Designing a minibinder for a 14-3-3 protein

How does a small protein grip a surface that is both charged and greasy? This site on a eukaryotic 14-3-3 domain-containing protein mixes arginines and lysines with aromatic and aliphatic side chains. A binder can pair with the charges or bury the nonpolar surface, but either approach must repay the cost of displacing water.

Target: MGEREDLVYQAKLAEQAERYDEMVVSMKNVAGMNVELTVEERNLLSVAYKNVIGARRASWRIISSIEQREENKAGEEKLKMIREYRQTVKHSVKKWKV

Starting binder: SNEDAKELLSIYNSVLDEIEEEINSGPSSSEIKALLEDAEDLYDDFDDFVEELKEVLPYDPDAVKEAKEKIKRRMRELIEKLKKKL

This is the structural model for those sequences.
């Protein structure tokens, strides 16, 4: 089994395990081999990035939900911490390499 | 390839389709606020995603410029639509 086939298999395992950051790494390595992507490889690369984007959106929605809840009952100190943490999460999302 | 880069850019269209379906489902006021924040975050992050694609595979930025600008325009229109519903 060739190195390229191993990387594709690793991406499929990462998908099943819902480890989409690892799925991205495997398919980026395939894309870097200076050979055109097959349809399957392109689809796997696309699926990997779509799920990474989805996970980032889910994290941000959780923080936004916490912020709304704390606005209804907590003072400004907790709101400031939540807003600062939200910026930290947003900056982390902007770094695509993990 | 330019076509691979366009396919990856089209992920954003798929995500925006999901947001539009949520808008059309009759969301509450708090759900509209969450969708607006989601769309604004996607808009702010889009240029960083385009920079990531440059590290993933070779393509000509000029060849995908129209696809990129269409996605940015769609996001701006969606943000404006959500703001009107508040």
């Amino acid at each position: 089994m060739g190195e390229r086939e191993d990387l594709v298999y690793q991406a499929k395992l990462a998908e099943q395990a819902e480890r989409y950051d690892e799925m991205v790494v495997s398919m980026k390595n395939v894309a870097g081999m200076n050979v055109e992507l097959t349809v399957e490889e392109r689809n796997l690369l696309s699926v990997a990035y779509k799920n990474v984007i989805g996970a980032r959106r889910a994290s941000w929605r959780i923080i936004s939900s916490i912020e709304q809840r704390e606005e209804n009952k907590a003072g400004e100190e907790k709101l400031k911490m939540i807003r600062e943490y939200r910026q930290t999460v947003k900056h982390s999302v902007k770094k695509w390499k993990v | 390839s330019n076509e691979d880069a366009k396919e990856l850019l089209s992920i954003y269209n798929s995500v925006l389709d999901e947001i539009e379906e949520e808008i059309n489902s009759g969301p509450s006021s708090s759900e509209i606020k969450a969708l607006l924040e989601d769309a604004e975050d996607l808009y702010d992050d889009f240029d960083d995603f385009v920079e990531e694609l440059k590290e993933v595979l070779p393509y000509d930025p000029d060849a995908v410029k129209e696809a990129k600008e269409k996605i940015k325009r769609r996001m701006r229109e969606l943000i404006e639509k959500l703001k009107k519903k508040l």

The 86-residue binder meets the site with two helices. Each round makes swaps in the running best, initially this starting design, and is judged against it. All structures and outcomes here are model predictions, not experimental measurements. Swaps always refer to the binder, and target residues are identified as such.

1. Q: Binder E7 rests against target R42, E18 pairs with target R57, and E52 bridges to target K28 while touching target Y49 and W96. What does E7R + E18W + E52M do? A: Predicted affinity is far lower, and no reliable bound structure emerges. Removing three acids and adding an arginine probably suits this basic surface poorly, though no single swap can be blamed.

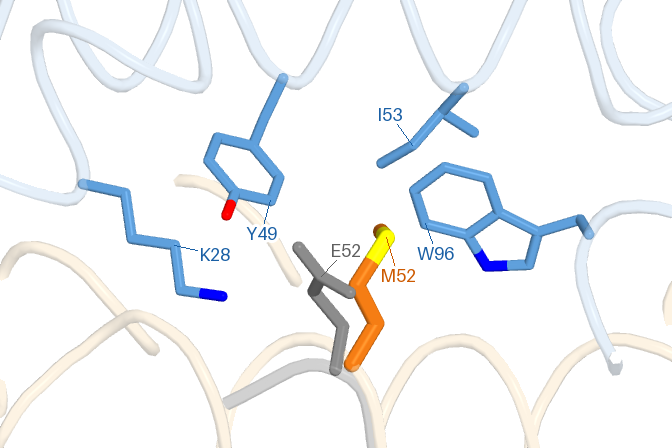
E52M with target K28, Y49, I53 and W96; close-ups show the old side chain in gray, the new in orange and target residues in blue. Only one of the repeated predictions is pictured each time, with dashes for its possible hydrogen bonds; only those that persist from model to model count as bonds in the text.

2. Q: Binder S14 only grazes target K50. Does S14A matter? A: The swap is predicted to be neutral. Alanine makes no lasting target contact, so the serine hydroxyl seems to contribute little.

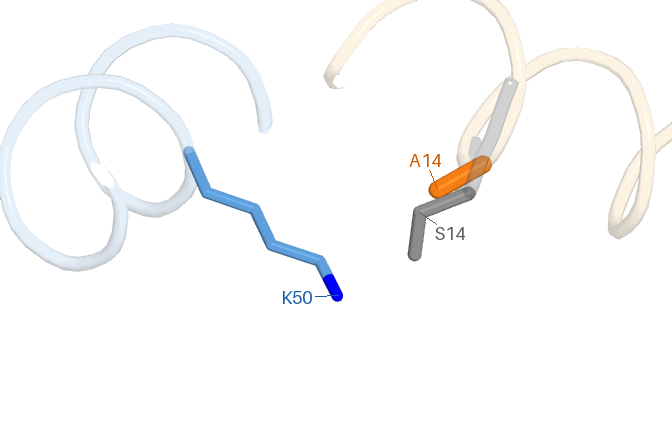
S14A beside target K50.

3. Q: Binder E22 pairs with target R61, E52 holds target K28, Y49 and W96, and loop residue L57 brushes target L45. How does E22N + E52N + L57K fare? A: It is predicted to be strongly deleterious, with no trustworthy placement of the binder. As in round 1, acids are lost and a positive charge is added. Both rounds replace E52, but neither isolates it.

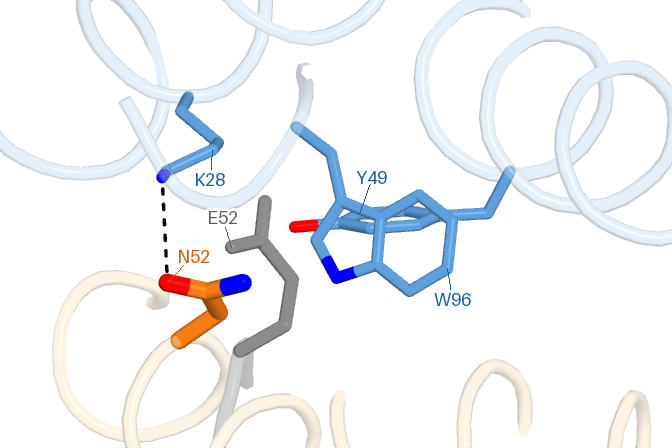
E52N with target K28, Y49 and W96.

4. Q: Binder E37 touches target W60, S64 and R86, D45 lies against target K94, and E55 pairs with target K97. What follows from E37A + D45E + E55W? A: Predicted affinity holds steady. Binder A37 and W55 make only glancing contacts, while E45 bridges to target R56. Either the lost salt bridges are worth little or the new one offsets them.

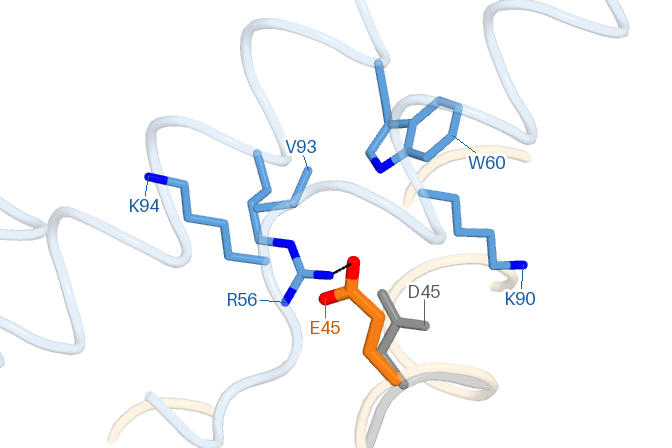
D45E among target R56, W60, K90, V93 and K94.

5. Q: Binder E37 and D45 still have those original contacts, and loop residue P58 has no steady partner. What about E37S + D45Q + P58N? A: The set is predicted to strengthen binding and becomes the running best. Binder S37 skims target W60 and S64, Q45 packs against target V93, and N58 stays free of the target. Uncharged side chains may be easier to bury here, but the credit cannot be divided.

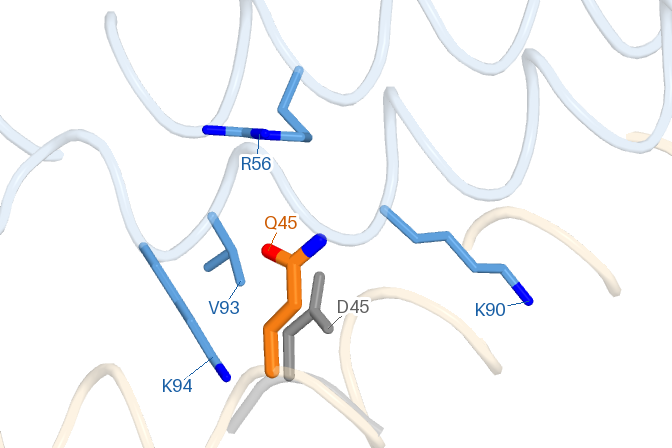
D45Q with target R56, K90, V93 and K94.

6. Q: Binder L8, in the first helix, nestles against target L45, S46 and Y49. Can L8N do the same job? A: The swap is predicted to weaken binding. Asparagine hardly reaches those residues, and binder I11 loses its contact with target S46. A polar amide is probably a poor cover for this largely nonpolar patch.

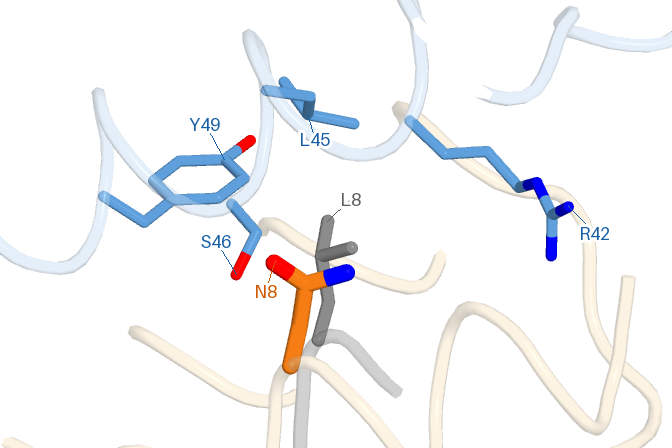
L8N with target R42, L45, S46 and Y49.

7. Q: Binder D41, in the second helix, now makes only a faint contact with target K90. What does D41F bring? A: Predicted affinity is higher, and F41 is carried forward. The ring lies against target R56, R57, W60 and V93. Arginines offer flat faces and carbon chains as well as charge, so with the tryptophan and valine they likely form a good seat for an aromatic ring.

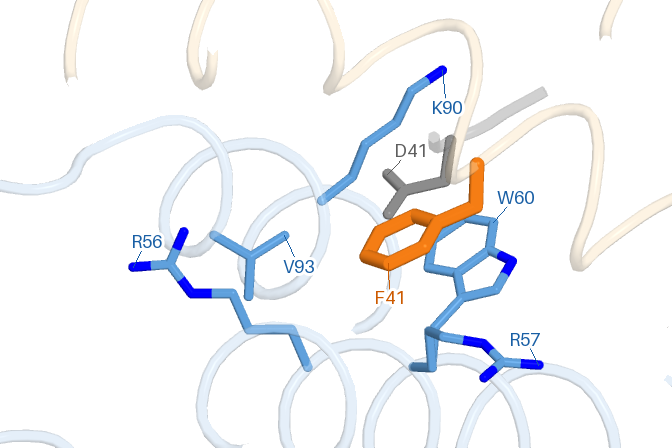
D41F among target R56, R57, W60, K90 and V93.

8. Q: Binder Y12 touches target I53, S30 has no steady partner, and D48 leans on target K94. How does Y12F + S30D + D48S compare? A: The combination is predicted to be neutral. Binder F12 keeps the tyrosine's contact, D30 brushes target Q68, and S48 hydrogen-bonds to target W96 and the backbone of V93. These gains may balance the salt bridges lost to target K90 and K97.

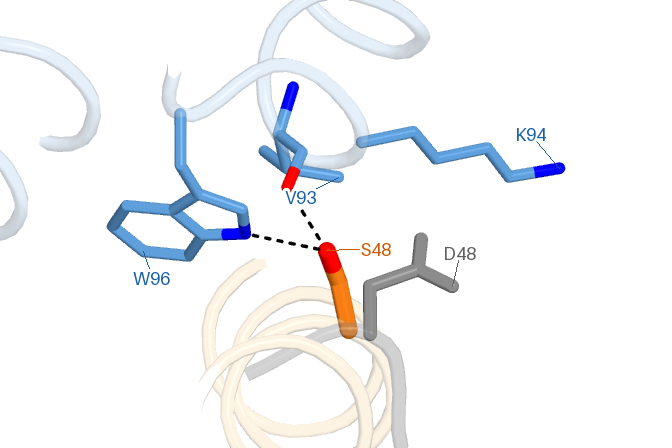
D48S with target V93, K94 and W96.

9. Q: Binder V15 sits against target R57. What happens with V15E? A: Predicted binding is essentially unchanged. The glutamate bridges to target K50 and R57 and touches target I53. The new charge pairs may only just repay the cost of stripping water from the acid.

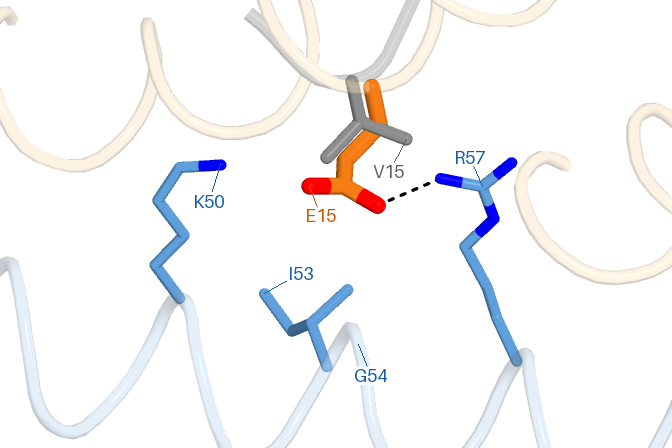
V15E with target K50, I53, G54 and R57.

10. Q: Binder S37 hydrogen-bonds to target W60, F41 lies on target R56, R57, W60 and V93, and E52 holds target K28, Y49 and W96. What does S37L + F41D + E52D do? A: It is predicted to be deleterious. Binder D52 keeps the same partners and L37 retains a backbone hydrogen bond. Binder D41 pairs with target R56 but gives up target R57 and V93. Given round 7, losing the ring is the likeliest cause.

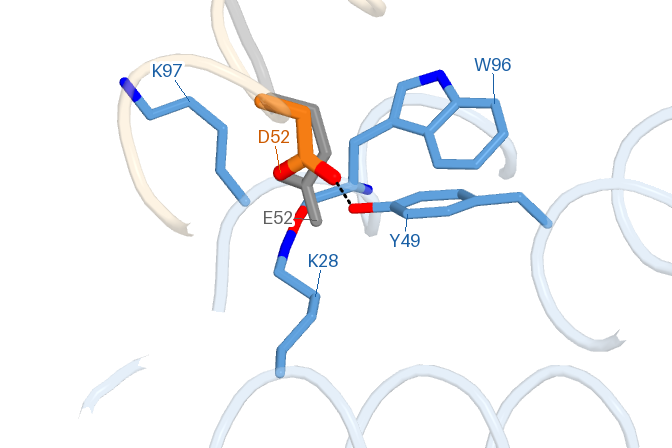
E52D with target K28, Y49, W96 and K97.

11. Q: Binder E7 touches target R42, D38 bridges to target R57 and R61, and D44 pairs with target K90. What comes of E7Y + D38W + D44E? A: Predicted affinity is lower, although each new side chain finds partners. Binder Y7 adds target N43 and S46, E44 adds target K94, and W38 covers target I53, R56, R57 and W60. Target R57, however, loses its salt bridges to binder positions 18 and 38 while gaining one to E22. That trade may outweigh the added packing.

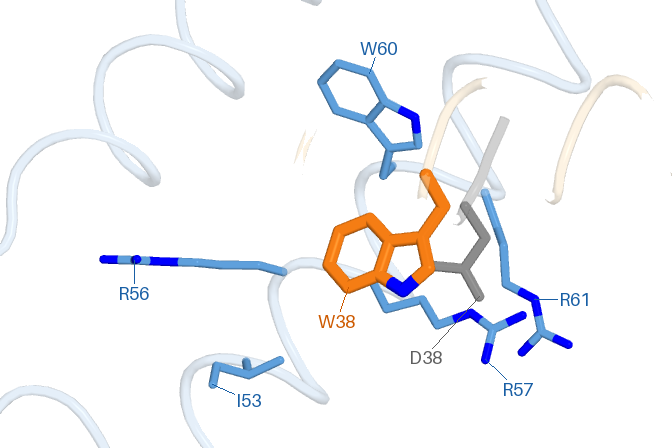
D38W among target I53, R56, R57, W60 and R61.

12. Q: Binder S30 has no lasting target contact. What does S30D do alone? A: It is predicted to be neutral. The aspartate finds no partner either, suggesting that one more negative charge achieves little by itself.

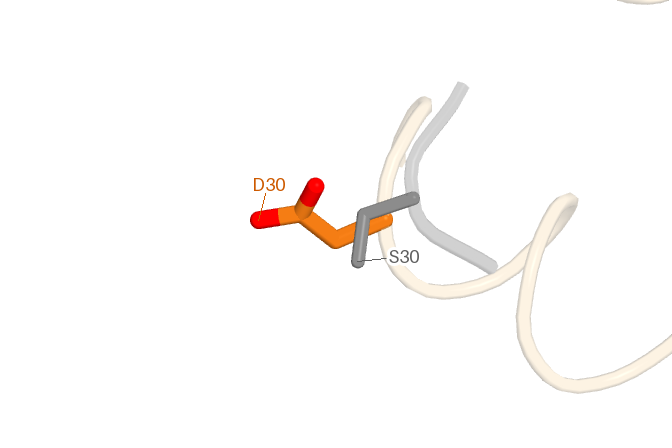
S30D, with no target residue close enough to be drawn.

13. Q: Binder D38 pairs with target R57 and R61. Does the longer side chain of D38E make a difference? A: Predicted affinity stays about level. Both salt bridges survive and the glutamate also rests against target R61, while binder F41 slips off target R57. Either acid appears to serve.

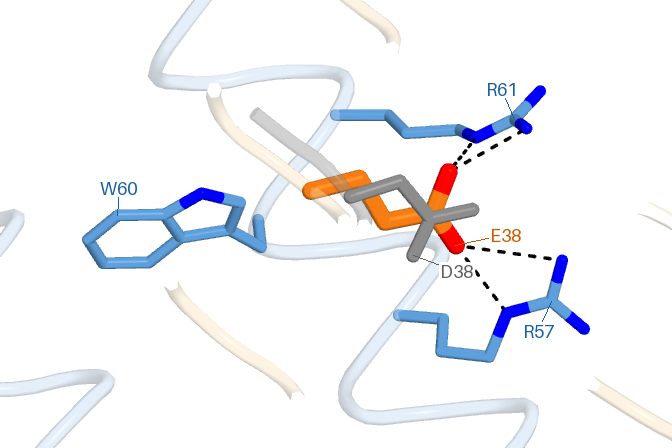
D38E with target R57, W60 and R61.

14. Q: Binder A34, in the second helix, makes no steady contact with the target. What about A34L? A: The swap is predicted to be beneficial and joins the running best. Leucine reaches target R61, S64, S65 and Q68, and the backbone of binder S30 gains a hydrogen bond to target Q68. The larger side chain probably buries surface that alanine cannot reach, even though these neighbors are polar.

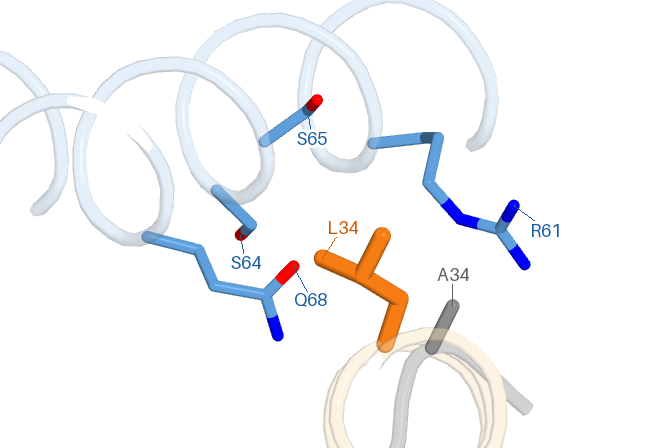
A34L with target R61, S64, S65 and Q68.

15. Q: Binder L8 covers target L45, S46 and Y49, binder F49 meets target Y49, I53 and W96, and E55 grazes target K97. How does L8V + F49V + E55D fare? A: It is predicted to weaken binding sharply. Binder V8 keeps two of leucine's partners, but V49 and D55 have none. The valines probably leave nonpolar surface uncovered, especially where the ring was.

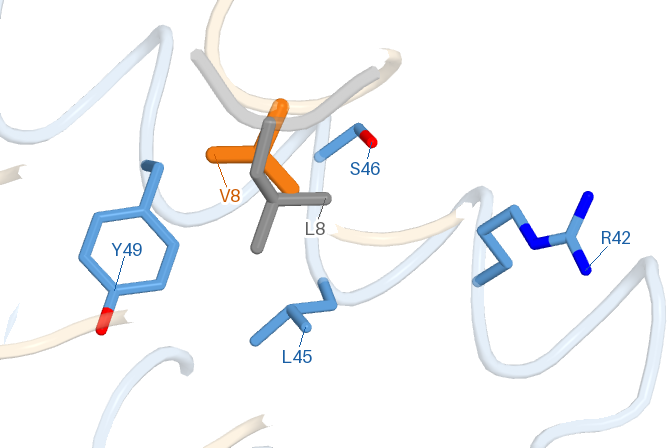
L8V with target R42, L45, S46 and Y49.

16. Q: Binder F49 lies against target Y49, I53 and W96. Can another ring stand in, through F49H? A: Predicted affinity is much lower. Histidine only brushes target I53, and binder F41 loses target V93. Together with round 15, this suggests that the pocket needs both size and hydrophobicity.

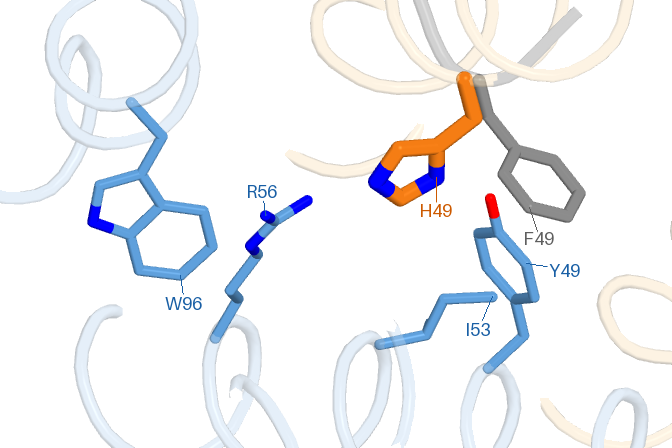
F49H among target Y49, I53, R56 and W96.

17. Q: Binder S37 now hydrogen-bonds to target W60, S64 and R86. What does S37V change? A: The prediction is neutral. Valine packs against target W60 and S64 instead, so a little nonpolar contact seems able to replace those hydrogen bonds.

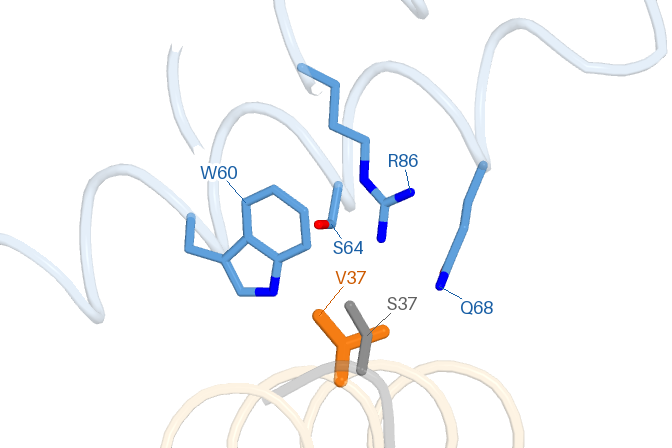
S37V with target W60, S64, Q68 and R86.

18. Q: Binder D4 lies against target R42 and forms a salt bridge with it. What follows from D4N? A: Predicted binding scarcely moves. Asparagine stays against the arginine and hydrogen-bonds to it, so the charge appears dispensable at this edge of the site.

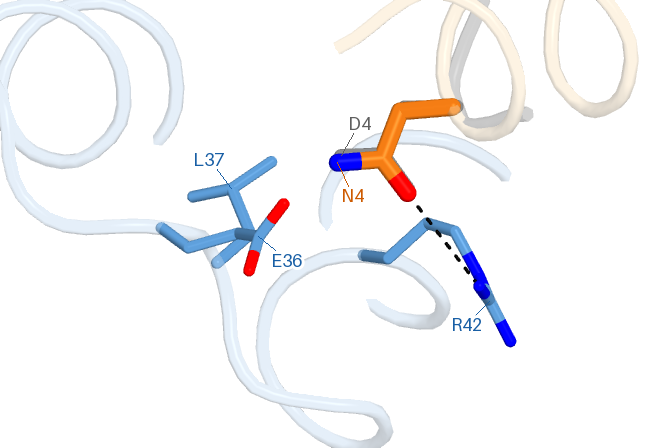
D4N with target E36, L37 and R42.

19. Q: Binder S37 bonds to target W60, S64 and R86, F41 covers target R56, R57, W60 and V93, and Q45 touches target V93 and K94. What does restoring the original acids, S37E + F41D + Q45D, do? A: It is predicted to be deleterious. Salt bridges form with target R56, R86 and K90, but these positions no longer cover target V93. In keeping with rounds 5 and 7, charge pairs seem a poor substitute for packing along this stretch.

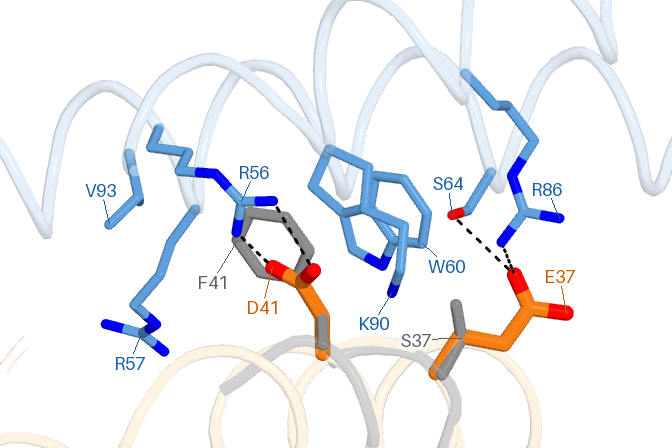
F41D and S37E with target R56, R57, W60, S64, R86, K90 and V93.

The best design overall comes from round 14 and carries A34L + E37S + D41F + D45Q + P58N. Its predicted affinity is far higher than the starting binder's, and its interface is modelled with confidence.

Final binder: SNEDAKELLSIYNSVLDEIEEEINSGPSSSEIKLLLSDAEFLYDQFDDFVEELKEVLNYDPDAVKEAKEKIKRRMRELIEKLKKKL

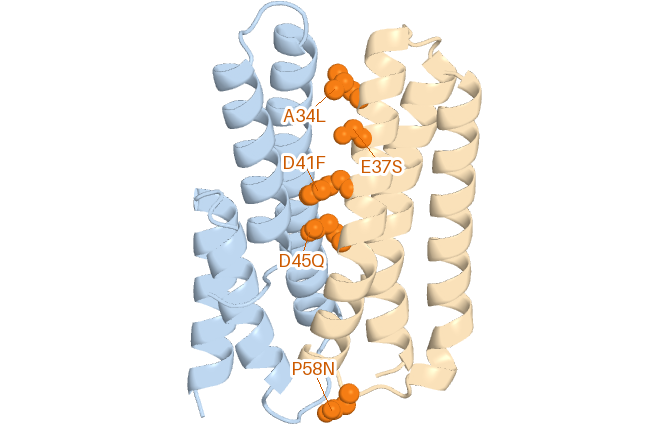
The final complex, with the target in pale blue, the binder in pale orange and side chains that differ from the start as orange spheres.

The predictions favor a binder that covers this target's packing surfaces with sizeable nonpolar side chains. These are phenylalanine at binder position 49 against target Y49, I53 and W96, phenylalanine at 41 against target R56, R57, W60 and V93, leucine at 34 against target R61, S64, S65 and Q68, and leucine at 8 against target L45, S46 and Y49. Serine or valine suits binder position 37, and glutamine fits at 45, though its own contribution is uncertain.

Around these, the predictions favor keeping acids at binder positions 18, 22 and 38 for target R57 and R61, and at 52 for target K28, although their removal is tested only in combinations. They argue against smaller or polar residues at binder positions 8 and 49, against trading the ring at 41 for an acid, and against dropping several acids while adding positive charge. Extra salt bridges alone bring no predicted gain.